The target is a bacterial ferredoxin.

Target sequence: MAYIITRLCIDCVDTACVSVCPVDCIYEYVGSNREHFPNQLYIHPDECIDCGACEPECPWQAIFEESAVPEIFKSDIALNYEIREHSGEFQVKKHEQKPKPTPEQVEANKRKWGYTG

Starting minibinder: SRRALKARLKAVRARKIAIVPSFMTELDEARERGDPKAKELISELMKIMMPLNAEHYRLIRLLQ

Folding the sequences together gives this model.
Amino acid sequence: MAYIITRLCIDCVDTACVSVCPVDCIYEYVGSNREHFPNQLYIHPDECIDCGACEPECPWQAIFEESAVPEIFKSDIALNYEIREHSGEFQVKKHEQKPKPTPEQVEANKRKWGYTG
Amino acid sequence: SRRALKARLKAVRARKIAIVPSFMTELDEARERGDPKAKELISELMKIMMPLNAEHYRLIRLLQ
């Protein structure tokens, strides 16, 4: 079982999660199929040790333990697992310190995806 | 009871998260130098995490 980065990360990509990952298993997509792999981060499910440290670090609240992924985001589980079939198209993400979102921006992002949590 | 299981799940999850920072400073330094100690630190962390993960998964299954 692994942690899952959901579509709440799309075009936000804060990267605080990278700085706390002890095994560096958080990746960015660098291939050409952006329609299938949007601009978000991805956790490699075979490398993840299920420590959970990344979850509270995301200011966008985009990261969930696999069994806790909201129903409306269930397809994001499969999308994160696809990294196993496309390893040459992903690279480990480097942390970039970015301005943190306001609570209003976080809630607006949730509404963008229809998420009420 | 279901309430007790949820409380135990929350506690195990919190304990797992709390362990990681004690490793990160040395891990980050070792990786920066290319020091093989980084692999030893990850192995030690995994040994600690393994029984906690097993308990966490067991509690998830009991609550499903």

All structures here are computed, and the effect of each change is inferred from a prediction rather than measured.

## Mutant 1: V20L, I42D, H56I

In the starting design, our first reference, binder Val20 on helix 1 sits against target Pro22, Cys51 and Ala53. On helix 2, Ile42 grazes target Pro22 and Val23, and His56 grazes Tyr3. The mutant ranks far lower. It has no reliable predicted pose, so crowding by leucine and an aspartate near nonpolar surface are only possible explanations.

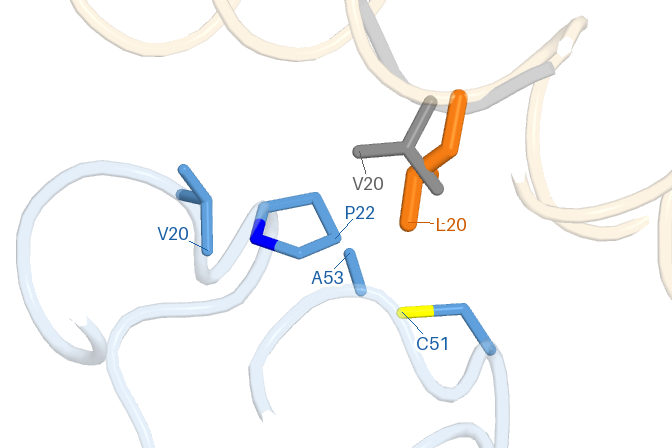
V20L laid onto the reference pose, with the old side chain gray, the new one orange, and target Val20, Pro22, Cys51 and Ala53 blue. Dashes in these pictures mark polar contacts in a single prediction; the description keeps to bonds found in a majority of the models.

## Mutant 2: L45I

Binder Leu45, on helix 2, rests against target Pro22 and Ile49. With isoleucine the ranking is essentially unchanged, and the reference stays. Ile45 only brushes those residues, and binder Ile17 loses target Ala53, while binder His56 gains a hydrogen bond to Glu65. These shifts may offset one another.

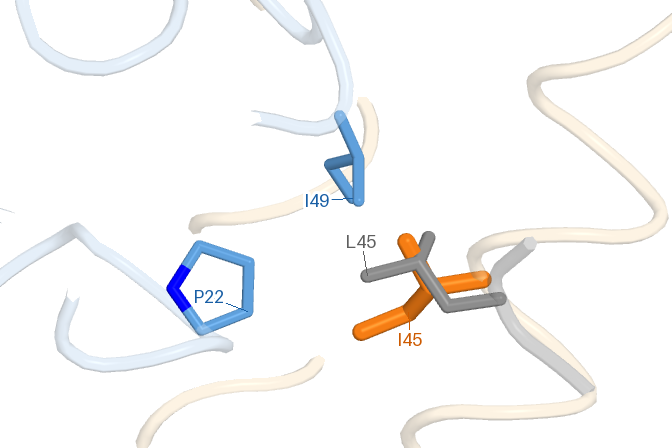
L45I beside target Pro22 and Ile49.

## Mutant 3: R31K

On helix 1, binder Arg31 hydrogen-bonds to the backbone of target Pro22 and forms a salt bridge with Asp24. Lysine brings a predicted gain, and this mutant becomes the reference. Lys31 makes the same interactions, so the contacts don't explain the difference; perhaps the shorter side chain places its charge more comfortably.

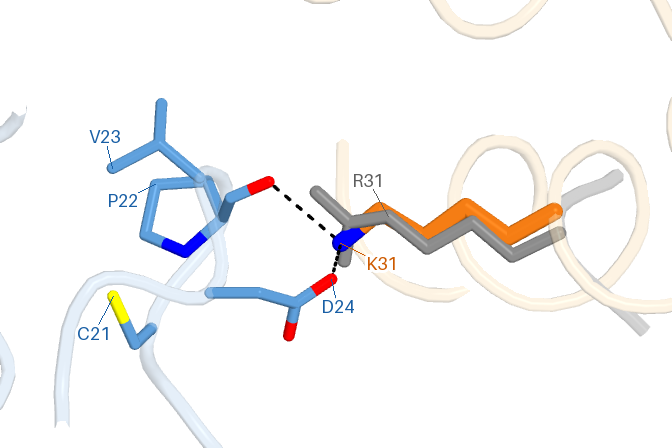
R31K with target Cys21, Pro22, Val23 and Asp24.

## Mutant 4: V20F, N53R, I60Y

Binder Val20 covers target Pro22, Cys51 and Ala53. On helix 2, Asn53 hydrogen-bonds to the backbone of target Ile49, and Ile60 now just skims Met1, Glu65 and Ser67. The result is a large predicted loss, with no dependable pose. As in mutant 1, a larger residue at binder position 20 may not fit, but neither mutant tests that alone.

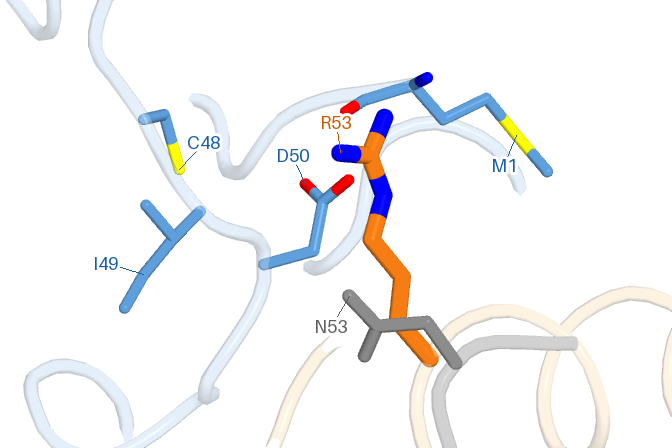
N53R overlaid on the reference pose, near target Met1, Cys48, Ile49 and Asp50.

## Mutant 5: D28N

Binder Asp28, on helix 1, has no consistent contact with the target. The asparagine version ranks about level with the reference and is not kept. Asn28 lightly touches target Ser19, and the charge at this peripheral position seems to matter little.

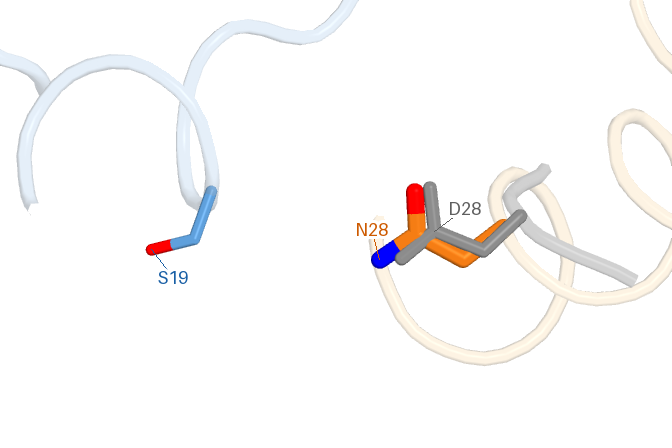
D28N next to target Ser19.

## Mutant 6: K16R

Binder Lys16, on helix 1, donates a hydrogen bond to the backbone of target Asp50 and lies against Cys51. Arginine ranks far lower. It keeps the hydrogen bond but loses the packing on Cys51. Since the charge is unchanged, the site probably depends on lysine's slim shape, which a broad guanidinium group cannot reproduce.

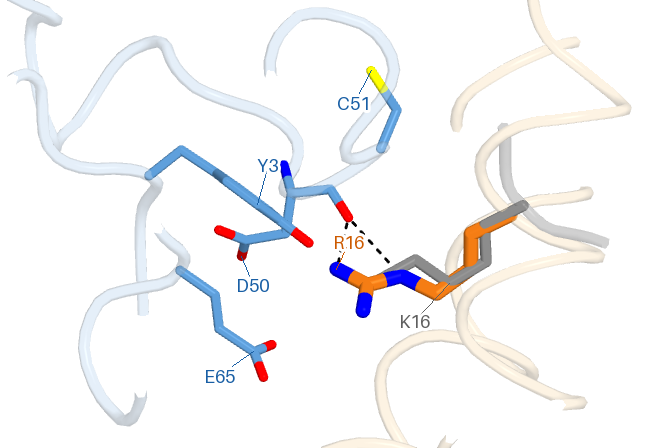
K16R with target Tyr3, Asp50, Cys51 and Glu65.

## Mutant 7: M46T, I60V

Both changes are on binder helix 2, where Met46 leans on target Ile49 and Ile60 skims Met1, Glu65 and Ser67. The pair ranks higher and is carried forward. Thr46 only grazes Ile49, and Val60 stays in light contact with Glu65 and Ser67. Reduced contact doesn't explain a gain, and neither change can be credited separately, but bulk appears dispensable at these positions.

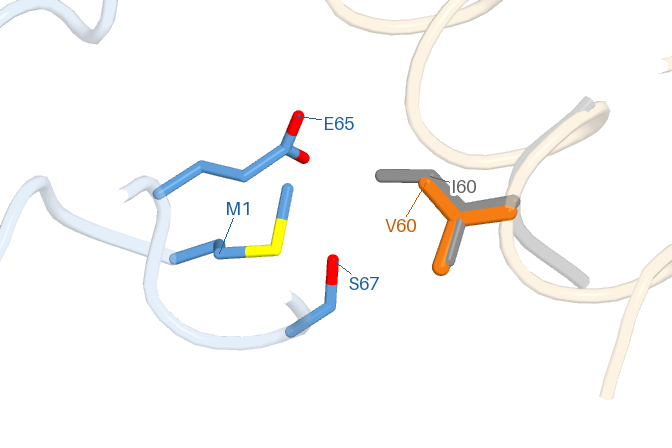
I60V near target Met1, Glu65 and Ser67.

## Mutant 8: L45M, N53Y, V60H

In the reference, binder Leu45 spans target Pro22 and Ile49, Asn53 bonds to the Ile49 backbone, and Val60 brushes Glu65 and Ser67. Together the changes give a large predicted loss.

Met45 keeps Pro22 but loses Ile49, Tyr53 retains the backbone bond and adds packing on Asp50, and His60 settles against Ser67. Binder Lys16 gains a salt bridge to target Asp50 but leaves Cys51, binder Ile42 picks up Val23, and binder Tyr57 loses its Met1 packing and Asp50 hydrogen bond. The new side chains may displace their neighbours, with the added contacts failing to compensate.

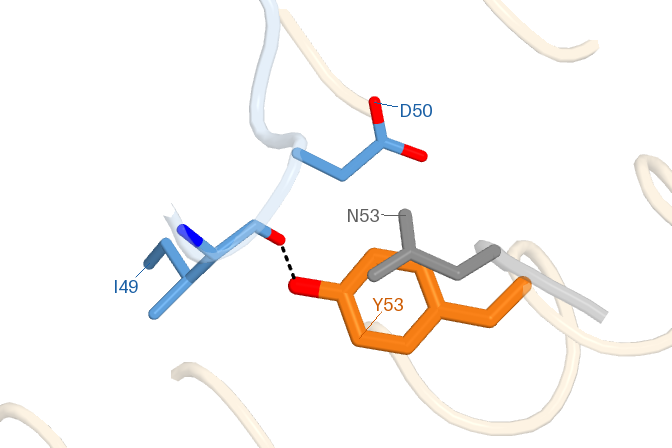
N53Y beside target Ile49 and Asp50.

## Mutant 9: K10R, P21A, H56N

Binder Lys10 and Pro21, on helix 1, make no lasting target contact, while His56 by now hydrogen-bonds to target Glu65. This mutant ranks higher, and all three changes enter the reference.

Arg10 and Ala21 also stay off the target, Asn56 keeps the Glu65 bond, and binder Tyr57 loses its bond to target Asp50. The contacts offer no clear reason for the gain. Replacing a mid-helix proline with alanine could steady the helix next to binder Val20, though that change is not tested alone.

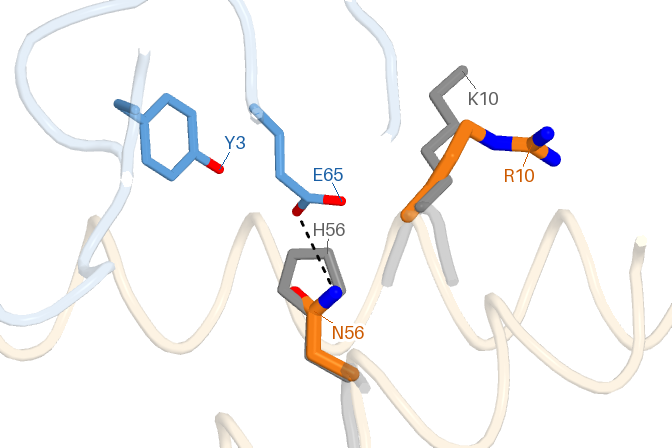
H56N and K10R, with target Tyr3 and Glu65.

## Mutant 10: R13L, M49R

Binder Arg13 on helix 1, initially paired with target Glu55, now forms a salt bridge with Glu65. Met49 on helix 2 lies against target Cys51. The predicted loss is large, and no trustworthy pose emerges. Leucine cannot make the salt bridge, and arginine brings a charge to a nonpolar contact; either or both could be responsible.

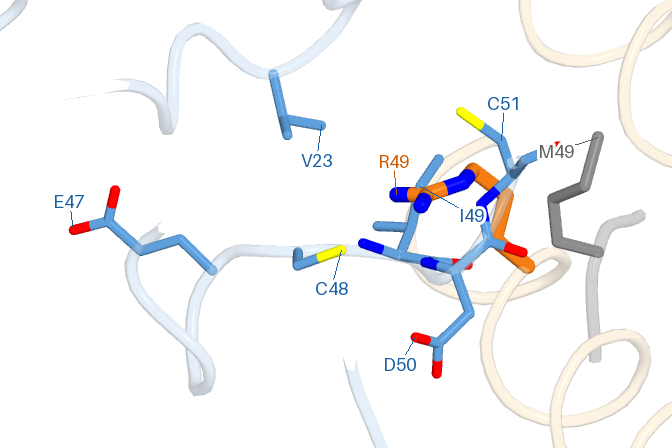
M49R placed on the reference pose, with target Val23 and the stretch from Glu47 to Cys51.

## Mutant 11: L27F, K31R

Binder Leu27, on helix 1, rests on target Pro22, while Lys31 bonds to that proline's backbone and pairs with Asp24. The mutant ranks far below the reference.

Phe27 hardly reaches Pro22, and Arg31 retains only a glancing contact with Asp24. Elsewhere, binder Phe23 meets target Pro22, Tyr57 regains its Asp50 bond, Val60 settles on Ser67, and Ile17 loses Ala53. Mutant 3 already favors lysine over arginine, but Arg31 does make the polar interactions in the starting design, so the bulky phenylalanine may be helping to dislodge it.

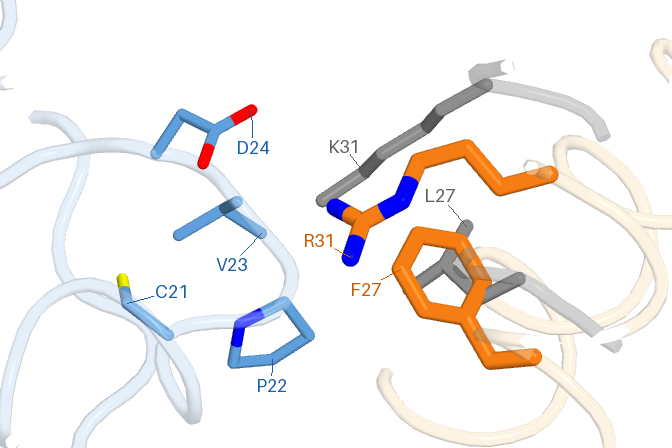
K31R and L27F with target Cys21, Pro22, Val23 and Asp24.

## Mutant 12: I17M, V20D

These binder residues lie a turn apart on helix 1, Ile17 covering target Gly52, Ala53 and Pro56, and Val20 covering Pro22, Cys51 and Ala53. Changing both produces a large predicted loss. Met17 holds only Pro56, and Asp20 keeps Pro22 and Cys51, so neither packs against Ala53. Looser packing and a partly buried carboxylate are plausible costs, though their shares can't be separated.

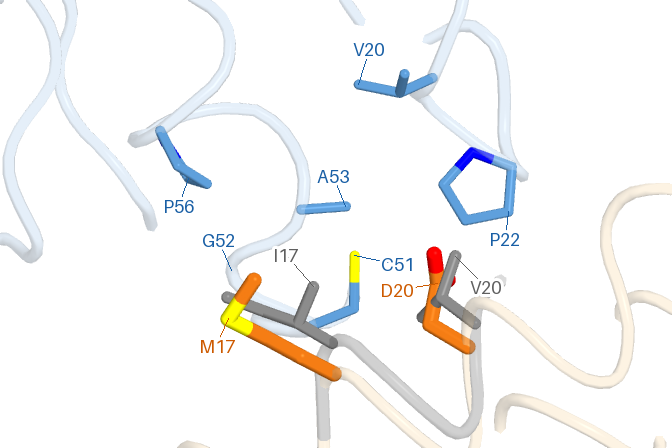
V20D and I17M against target Val20, Pro22, Cys51, Gly52, Ala53 and Pro56.

## Mutant 13: K16V

Binder Lys16 still reaches across target Cys51 to the Asp50 backbone. With valine the design ranks far lower, and its placement on the target is uncertain. Valine is short and has no side-chain hydrogen-bond donor. Taken with K16R, this suggests the site needs both lysine's slender reach and its terminal amine.

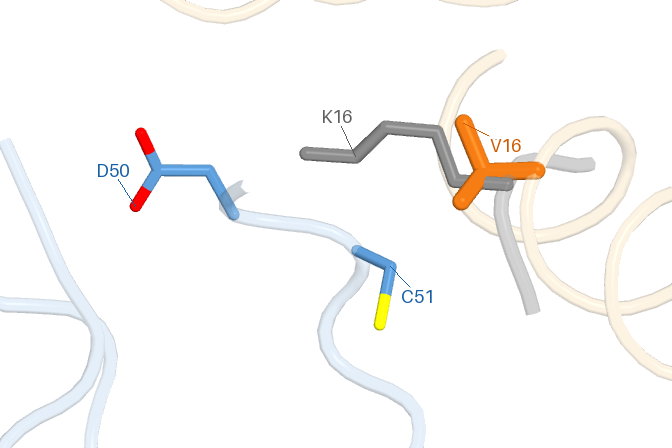
K16V superimposed on the reference pose, beside target Asp50 and Cys51.

## Mutant 14: K31Q

Binder Lys31 engages the backbone of target Pro22 and the carboxylate of Asp24. Glutamine gives a predicted loss. Gln31 merely brushes these residues, although binder Tyr57 recovers its bond to target Asp50. A neutral amide cannot form the salt bridge, and since arginine also ranks below lysine, both charge and geometry probably count.

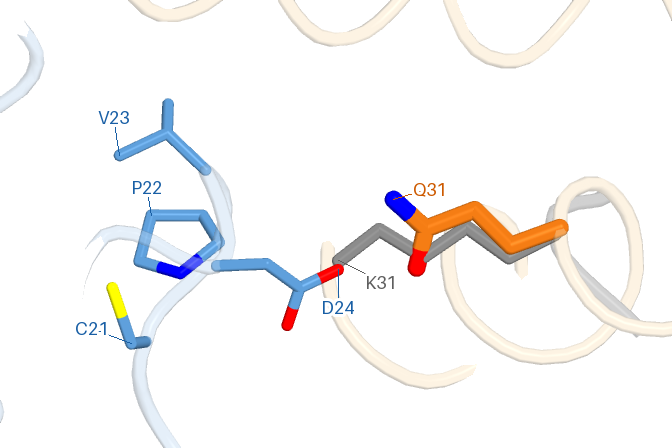
K31Q near target Cys21, Pro22, Val23 and Asp24.

## Mutant 15: I17D

Binder Ile17 lies over target Gly52, Ala53 and Pro56. A large predicted loss follows the switch to aspartate. Asp17 makes no stable contact, binder Val20 loses target Pro22 and Ala53, and binder Met24 loses target Val20. On helix 2, Ile42 gains target Val23 and Tyr57 bonds to Asp50. The nonpolar patch likely offers a carboxylate nothing to replace its water, loosening the neighbouring turns of helix 1 as well.

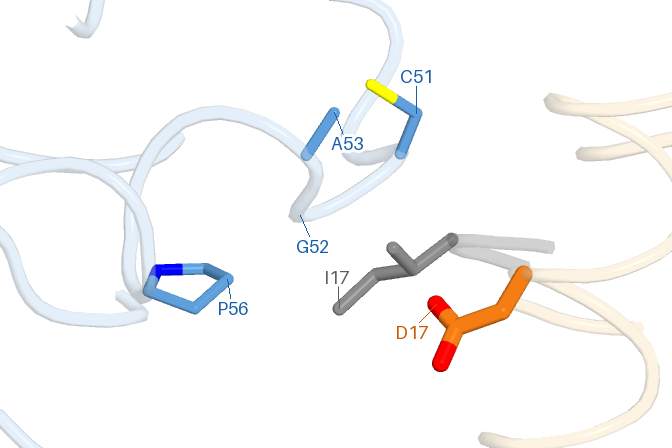
I17D with target Cys51, Gly52, Ala53 and Pro56.

## Mutant 16: R13N, N53D

Binder Arg13 pairs with target Glu65, and binder Asn53 bonds to the backbone of target Ile49. This mutant ranks far lower and yields no reliable pose. Asparagine cannot replace the salt bridge, and aspartate cannot donate a side-chain hydrogen bond. Both changes also make the binder more negative near an acidic surface, which may contribute.

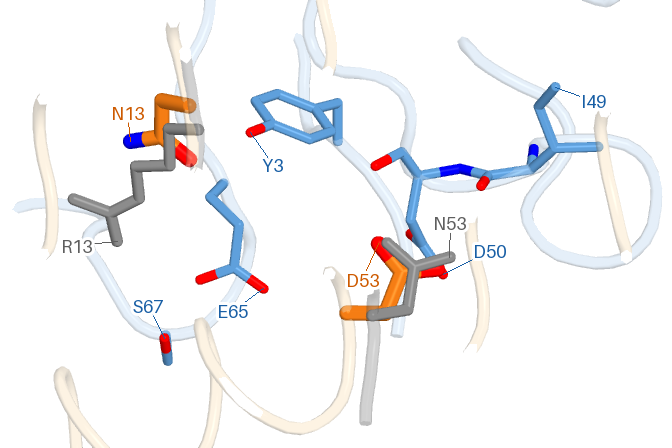
N53D and R13N laid onto the reference pose, with target Tyr3, Ile49, Asp50, Glu65 and Ser67.

## The final design and what the predictions favor

The best design is mutant 9, which carries K10R, P21A, R31K, M46T, H56N and I60V. It ranks far higher than the start, and its interface is confidently predicted.

Final sequence: SRRALKARLRAVRARKIAIVASFMTELDEAKERGDPKAKELISELTKIMMPLNAENYRLVRLLQ

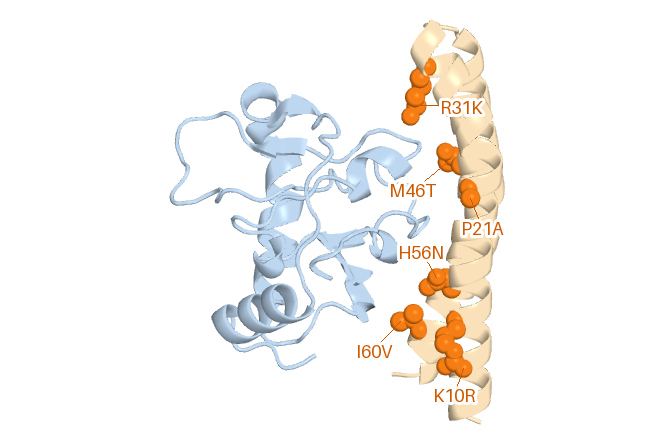
The final complex, with the target pale blue, the binder pale orange, and side chains that differ from the start as orange spheres.

The predictions favor a closely fitted nonpolar core. On binder helix 1, Ile17 and Val20 cover the target patch of Pro22, Cys51, Gly52, Ala53 and Pro56, with Met24 and Leu27 also gathered around Pro22. From helix 2, Leu45 meets target Pro22 and Ile49, Met49 meets Cys51, and Tyr57 meets Met1.

Around that core, they favor positive charges and hydrogen-bond donors on the binder: Lys16 for the target's Asp50 backbone, Lys31 for Pro22 and Asp24, Asn53 for the Ile49 backbone, and Arg13 and Asn56 for Glu65. Smaller residues are accommodated at binder positions 46 and 60, as is alanine at 21.

The clearest things to avoid, each tested alone, are aspartate at binder position 17, arginine or valine at 16, and glutamine or arginine at 31. Extra bulk at 20, 27 or 53, charge at 20, 49 or 53, and removal of Arg13 also appear disfavored, though that evidence comes only from combined changes.